A glutamate on a helix of the halobacterial output domain-containing protein from Halosimplex pelagicum is the landmark of our target site: the starting binder meets it with both a backbone hydrogen bond and a cluster of nonpolar side chains. All structures and binding effects here are computed predictions, not measurements.

The target sequence: MDGLSQECVAVRRTYDSTATNPSIAVLEALADIKNKRPEELSGPNQPRLYDKVDTDALDQLLTDSEDLTVSFQFEQYRIRVTERELTVTLE

The starting design, a 73-residue minibinder: QSLKDILMRYYRKRTGGKVSDEEAEAVAETVISIVKNNFGIPLEEFRKKMKENGFDLSEKVAYPLLLHAVAKL

Predicted starting complex, target first:
């Protein structure tokens, strides 16, 4: 086995944090990766986004800042989000 | 900060801040109840259940309320 796959970008998009909360943009991106609607990402036996990041704090912080990137892991994904950009990579 | 308080804040923001505390609290409690009892509910069905409880929400108002509940429930 000669090569190793490194991270793979699953989503890279821009959004407007004054129009769409960062936490909602993250849910939408995860739903797109999973070929689901965002509302389908909750329920018993499903990991909650809130368990990995305080979504209210995320939303407040990023709508007030221009030079901040928040990075966290959710499932097998690394999520990086700013006030206008969102990247989800496979790790 | 509780999910109810968060939902009340988003509802007030999306309605221009002119609703009573009692209405905002009732909306938030109804959102929580519907989502807890109907995980995965499509937006259309969520709006229908909100309307059956007396709250006729546009998609622009309903969608953020639903998804903030999805993120935390």
């Amino acid at each position: 086995m000669d090569g190793l796959s490194q991270e793979c970008v699953a989503v890279r998009r821009t959004y407007d944090s004054t129009a769409t909360n960062p936490s909602i943009a993250v849910l939408e991106a995860l739903a797109d990766i999973k070929n689901k609607r965002p509302e389908e990402l909750s329920g018993p036996n499903q990991p909650r986004l809130y368990d990995k990041v305080d979504t209210d704090a995320l939303d407040q912080l990023l709508t007030d800042s221009e030079d901040l990137t928040v990075s966290f892991q959710f499932e097998q994904y690394r999520i990086r989000v700013t006030e206008r950009e969102l990247t989800v990579t496979l790790e | 900060q509780s999910l109810k308080d968060i939902l009340m804040r988003y509802y007030r923001k999306r309605t221009g801040g002119k609703v009573s505390d009692e209405e905002a609290e009732a909306v938030a409690e109804t959102v929580i109840s519907i989502v807890k009892n109907n995980f995965g509910i499509p937006l259309e069905e969520f709006r229908k259940k909100m309307k059956e409880n007396g709250f006729d929400l546009s998609e622009k108002v309903a969608y953020p309320l639903l998804l903030h509940a999805v993120a935390k429930l």

That glutamate is target Glu39. The site also offers nonpolar Ile24 and Leu27, a loop through Ser42, Gly43 and Pro44, and acidic Asp56 and Asp59. Each round mutates the incumbent, the best binder so far, and is judged against it.

## Round 1: G40E/P42N

In a binder loop, Gly40 grazes target Arg37, Glu39, Glu40 and Ser42, while Pro42 rests against Arg37. Our model estimates that G40E/P42N greatly diminishes binding. No reliable pose emerges. Added charge near the target's glutamates, or altered loop geometry, may be responsible.

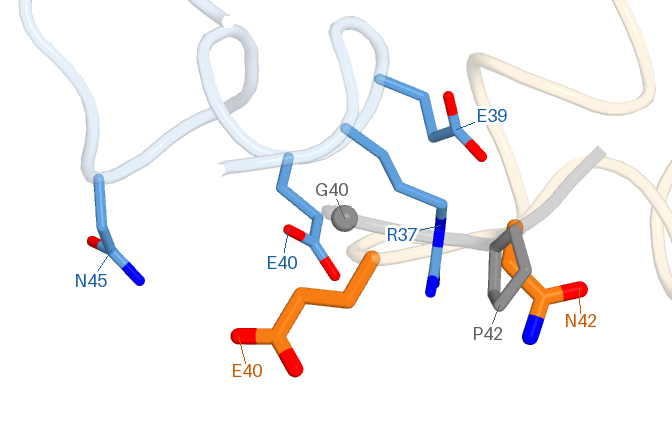
G40E/P42N near target Arg37, Glu39 and Glu40, with old side chains gray, new ones orange and target residues blue. In every panel, a dashed line is a polar contact in that particular model; the text goes by what most predictions agree on, which may be fewer bonds.

## Round 2: Q1E/L73I

At the binder's ends, Gln1 brushes target Asp56 and Gln60, and Leu73 brushes Ser42 and Arg48. Predicted affinity after Q1E/L73I stands far below the incumbent's. Ile73 still skims Arg48, while Glu1 lies near Asp56. Repulsion between these acids is plausible, though neither mutation is tested alone.

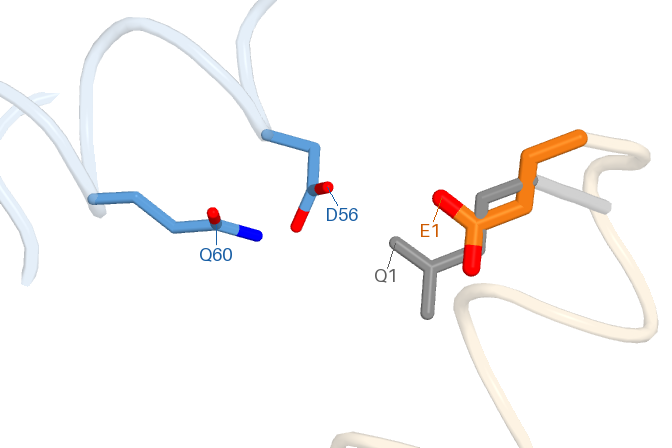
Q1E beside target Asp56 and Gln60.

## Round 3: I6L/L67F

Consider I6L/L67F. Ile6, in binder helix 1, leans on target Asp56; Leu67, in helix 4, sits against target Ile24, Pro38 and Glu39. Modelled affinity is sharply lowered. The binder cannot be placed with confidence, perhaps because a rigid ring fits poorly in leucine's space.

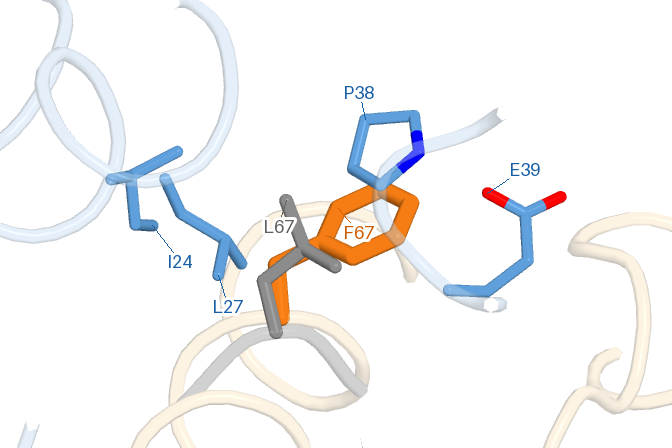
L67F among target Ile24, Leu27, Pro38 and Glu39.

## Round 4: Y10K/L67Y

This pair replaces binder Leu67 again, along with Tyr10, which touches target Asn21 and hydrogen-bonds to Asp59. The prediction for Y10K/L67Y is a much looser binder. There is no dependable pose to inspect, but crowding at position 67 and loss of the Tyr10 contacts are both candidates.

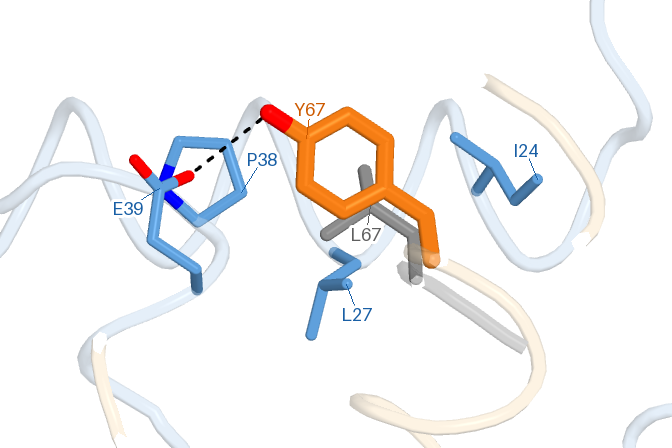
L67Y with target Ile24, Leu27, Pro38 and Glu39.

## Round 5: I6Y/G40Y

Tyrosines replace binder Ile6, against target Asp56, and Gly40, lightly touching the region around target Glu39. By prediction, the binder with I6Y/G40Y should bind far less avidly than the incumbent. No convincing complex forms in the model; either position may lack room for a ring.

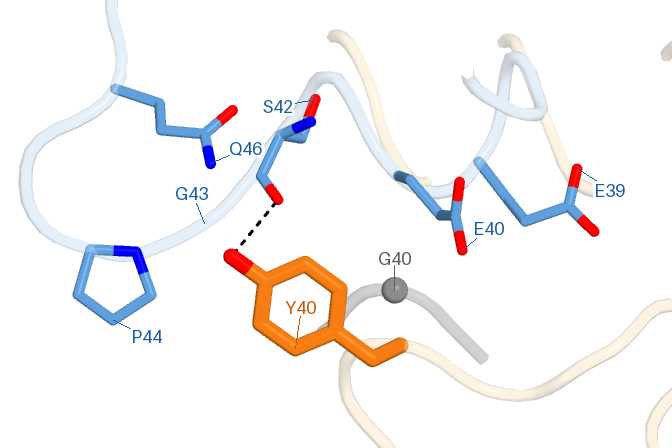
G40Y near target Glu39, Glu40, Ser42 and Pro44.

## Round 6: Q1E/L66A

Binder Gln1 lies at the edge of target Asp56 and Gln60, and Leu66, in helix 4, presses on Glu39. For Q1E/L66A, the model expects binding to fall steeply. The pose is uncertain. The repulsion suspected earlier may recur, and alanine offers less packing surface than leucine.

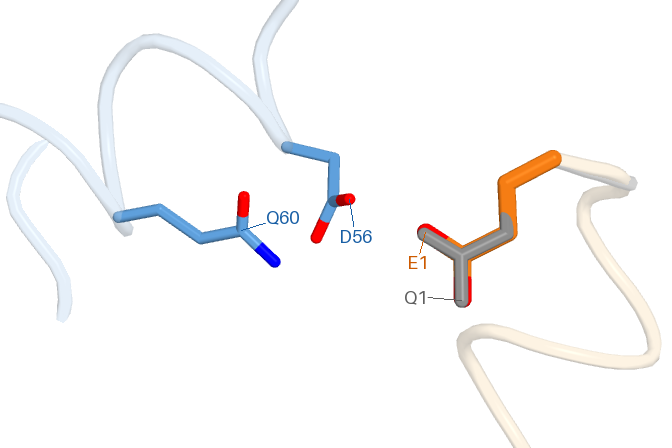
Q1E laid onto the earlier design's pose, beside target Asp56 and Gln60.

## Round 7: F39K/H68L

Binder loop residue Phe39 covers target Ser42, Gly43 and Pro44. His68, in helix 4, hydrogen-bonds to target Asn21 and packs against it and Ile24. Our model estimates that F39K/H68L diminishes binding. Lys39 loses Pro44, and Leu68 keeps only Ile24. Rings stack well on proline and leucine's side chain cannot hydrogen-bond, so either loss could matter.

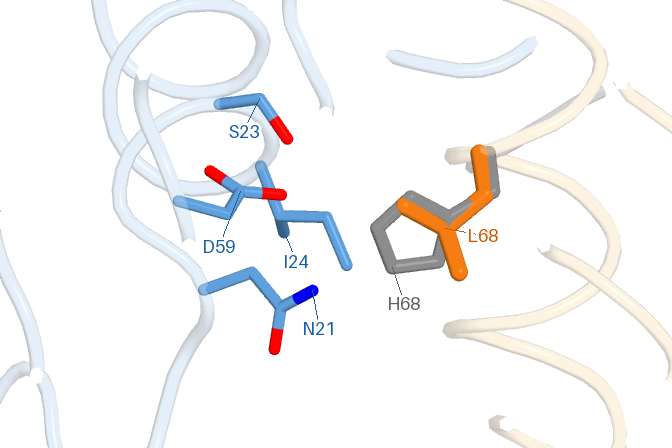
H68L near target Asn21, Ser23, Ile24 and Asp59.

## Round 8: Q1P/H68Q

Binder His68, the partner of target Asn21 and Ile24, now changes together with the marginally engaged Gln1. Computed affinity after Q1P/H68Q stands below the incumbent's. Pro1 grazes target Asp56, and Gln68 hydrogen-bonds to Ser23 and Asp59. These new bonds may not repay the loss of histidine's contacts, although proline could also contribute.

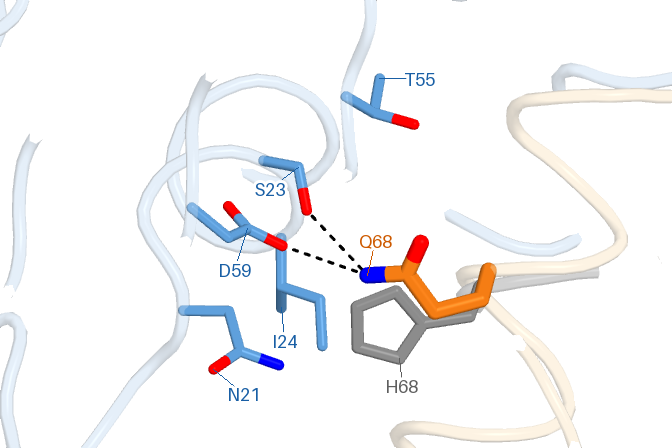
H68Q with target Asn21, Ser23, Ile24 and Asp59.

## Round 9: R9E/A71G

Arg9, in binder helix 1, forms a salt bridge with target Asp56. Ala71, in helix 4, shares a backbone-to-backbone hydrogen bond with target Tyr50. With R9E/A71G, predicted affinity is greatly lowered. No trustworthy pose results. Charge reversal probably repels Asp56, and glycine may loosen the helix.

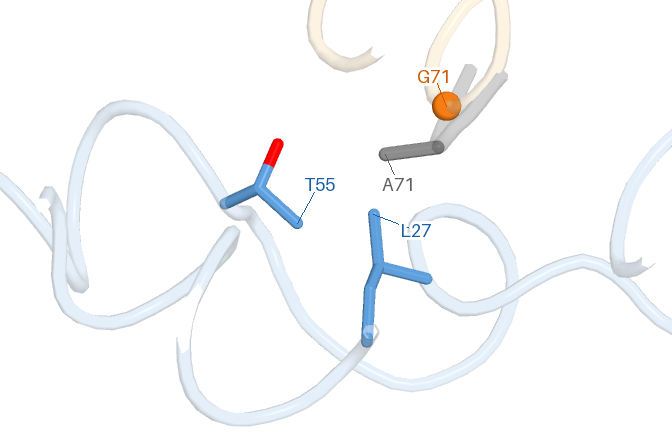
A71G near target Leu27 and Thr55.

## Round 10: H68K/A71I

Both mutations fall in binder helix 4, where His68 meets target Asn21 and Ile24 and the Ala71 backbone bonds to Tyr50. The prediction for H68K/A71I is a tighter binder, which becomes the incumbent.

Lys68 forms salt bridges with target Asp56 and Asp59, and Ile71 nestles against Ser23, Ile24, Leu27 and Thr55. Elsewhere, binder Leu67 gains target Leu27 and binder Lys72 pairs with Asp56, while binder Arg9 loses its bridge and Val70 leaves target Leu41. Matching the acidic patch and filling a largely nonpolar hollow both plausibly help, but their shares cannot be separated.

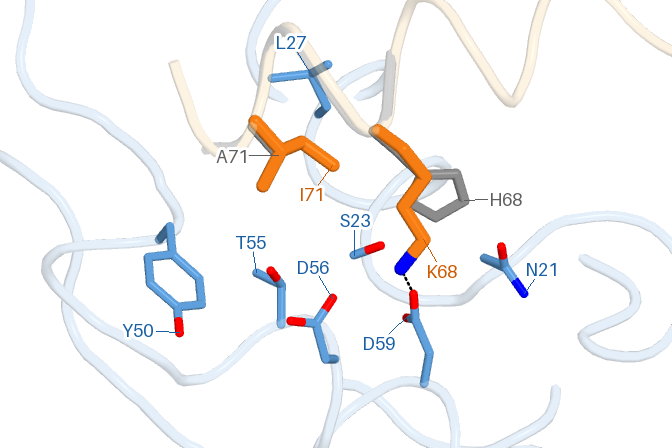
H68K/A71I among target Ser23, Leu27, Thr55, Asp56 and Asp59.

## Round 11: R9L/G40S

With H68K/A71I carried forward, binder Arg9 only brushes target Gln60, and the Gly40 backbone hydrogen-bonds to target Arg37. The binder with R9L/G40S is expected to bind far less avidly than the incumbent. Leu9 has no lasting contact, Ser40 keeps the bond and adds target Glu40, and binder Lys68 gains Ile24. These contacts do not explain the drop.

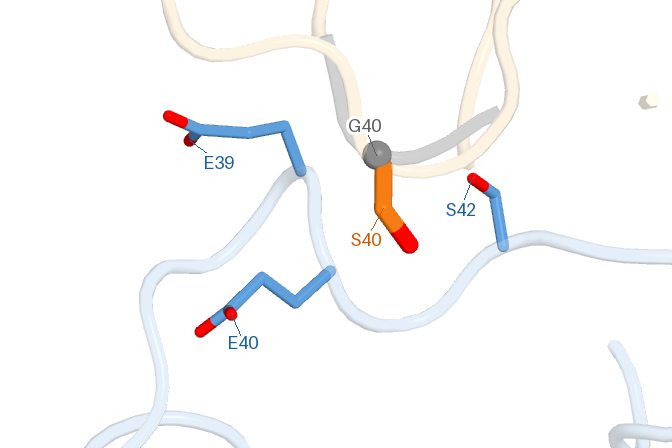
G40S beside target Glu39, Glu40 and Ser42.

## Round 12: F39Q/G40Q

Binder Phe39 lies across the target loop from Ser42 to Pro44, next to Gly40 and its bond to target Arg37. For F39Q/G40Q, the model expects binding to fall sharply. Gln39 retains only Pro44; Gln40 instead rests on target Glu40 and bonds to its backbone. Losing the ring, or glycine's backbone freedom, may outweigh those additions.

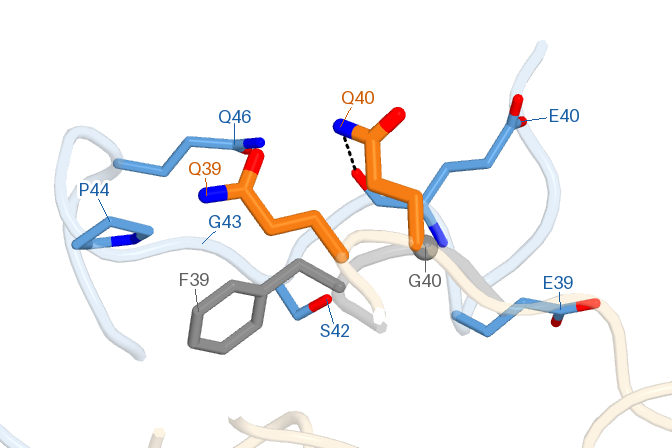
F39Q/G40Q along target Glu40, Ser42, Gly43 and Pro44.

## Round 13: F39E/L67M

Binder Phe39 covers that same loop, while Leu67 contacts target Ile24, Leu27, Pro38 and Glu39. Our model estimates that F39E/L67M weakens binding. The new glutamate touches only target Gly43, Met67 loses Leu27, and binder Leu66 leaves target Glu39. Reduced loop coverage is a likely contributor, as with the earlier Phe39 replacements.

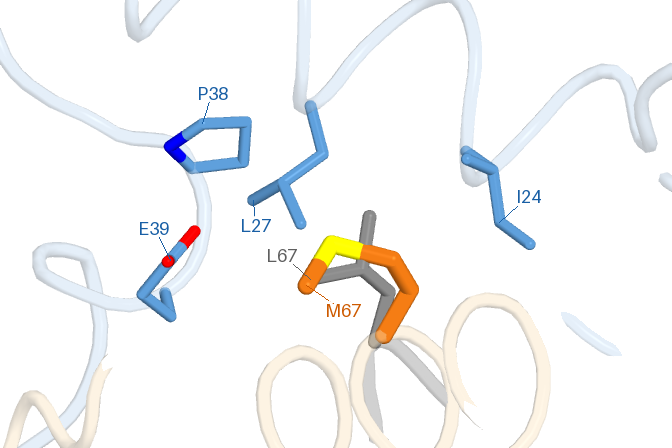
L67M among target Ile24, Leu27, Pro38 and Glu39.

## Round 14: L66N/K68G

Binder Leu66 rests on target Glu39, and Lys68 bridges to Asp56 and Asp59. Predicted affinity after L66N/K68G stands far below the incumbent's. The model settles on no clear pose. Glycine cannot make the salt bridges, and both replacements are poor helix formers, so helix 4 itself may suffer.

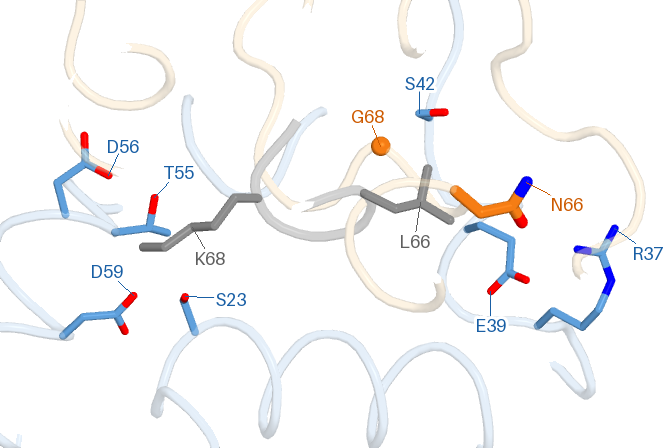
L66N/K68G laid onto the earlier design's pose, near target Glu39, Asp56 and Asp59.

## Round 15: Y63I/I71Y

Consider Y63I/I71Y. In binder helix 4, Tyr63 hydrogen-bonds to target Glu28, and Ile71 occupies the hollow by Leu27 and Thr55. Computed affinity is greatly lowered, and the binder's placement is unresolved. Isoleucine has no hydroxyl to offer Glu28, and tyrosine may overfill the hollow.

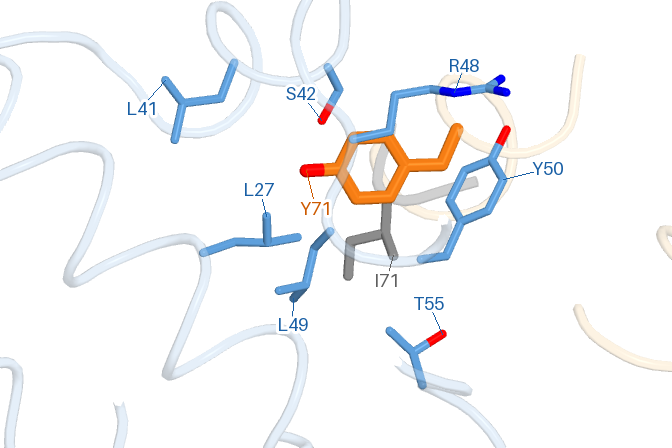
I71Y near target Leu27, Leu49, Tyr50 and Thr55.

## Round 16: L67M/K72R

Binder Leu67 sits against target Ile24, Leu27, Pro38 and Glu39. Lys72, at the end of helix 4, leans on target Tyr50, bridges to Asp56 and bonds through its backbone to Arg48. The prediction for L67M/K72R is tighter binding, and both mutations enter the incumbent.

Met67 keeps all of leucine's partners. Arg72 keeps Arg48 and Tyr50 but lacks the salt bridge, so the contacts alone do not explain the gain. Arginine's flat guanidinium group may suit Tyr50, or flexible methionine may fit more comfortably. L67M also appears in round 13's weaker variant, so its own effect remains unknown.

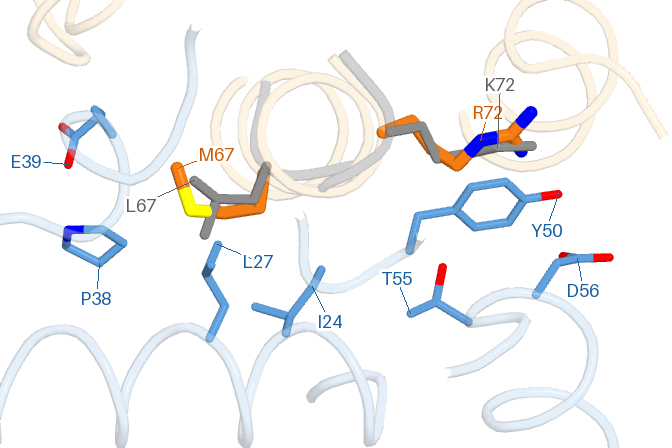
L67M/K72R with target Ile24, Leu27, Pro38, Tyr50 and Asp56.

## Round 17: Q1K/F39Y

Binder Gln1 just reaches target Asp56, and Phe39 lies over Ser42, Gly43 and Pro44. By prediction, the binder with Q1K/F39Y should bind about as avidly as the incumbent, which stays in place. Lys1 makes no persistent contact, while Tyr39 preserves the loop packing, suggesting that either ring serves here.

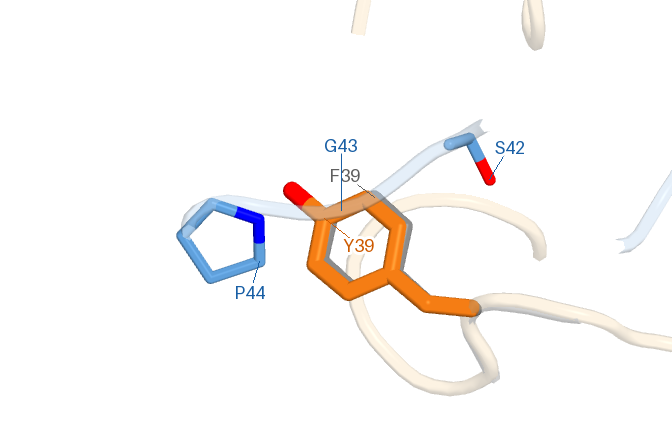
F39Y beside target Ser42, Gly43 and Pro44.

## The resulting design

The best design carries L67M/H68K/A71I/K72R. It is predicted to bind far better than the start, with a confidently modelled interface.

Its sequence: QSLKDILMRYYRKRTGGKVSDEEAEAVAETVISIVKNNFGIPLEEFRKKMKENGFDLSEKVAYPLLMKAVIRL

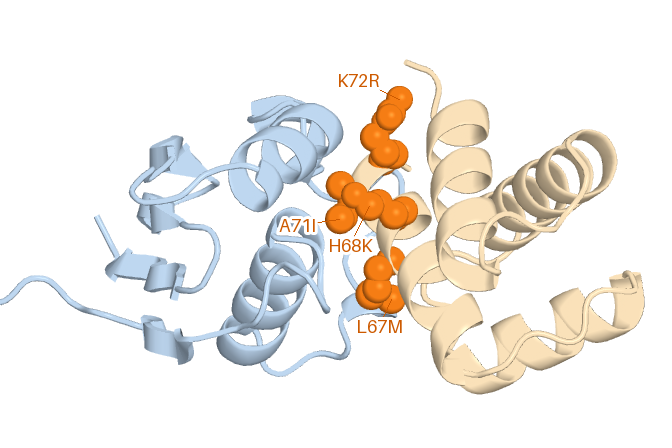
The whole final complex, with the target pale blue, the binder pale orange and side chains that differ from the start as orange spheres.

## What this target wants

Because mutations come in pairs, preferences at single positions are inferences. The predictions favor an interface carried by binder helix 4. Positions 67 and 71 suit nonaromatic, hydrophobic side chains against target Ile24 and Leu27: methionine or leucine at 67, isoleucine at 71, with binder Val70 alongside. Position 68 suits lysine, which in the final design bridges to target Asp59 and hydrogen-bonds to Asn21 and Ser23. Binder Arg72 lies on target Tyr50, and binder Tyr63 bonds to Glu28.

Outside that helix, the predictions favor an aromatic ring at binder position 39 over the target's Ser42 to Pro44 loop, and keeping binder Gly40. Binder Pro42 on target Arg37, the Leu43 backbone on Glu39, Ile6 on Asp56 and Tyr10 on Asn21 provide further contact.

The predictions argue against aromatic rings at binder positions 67 and 71, acids at 1 and 9 near target Asp56, flexible polar replacements at 39, smaller or polar residues at 66, and glycine within helix 4.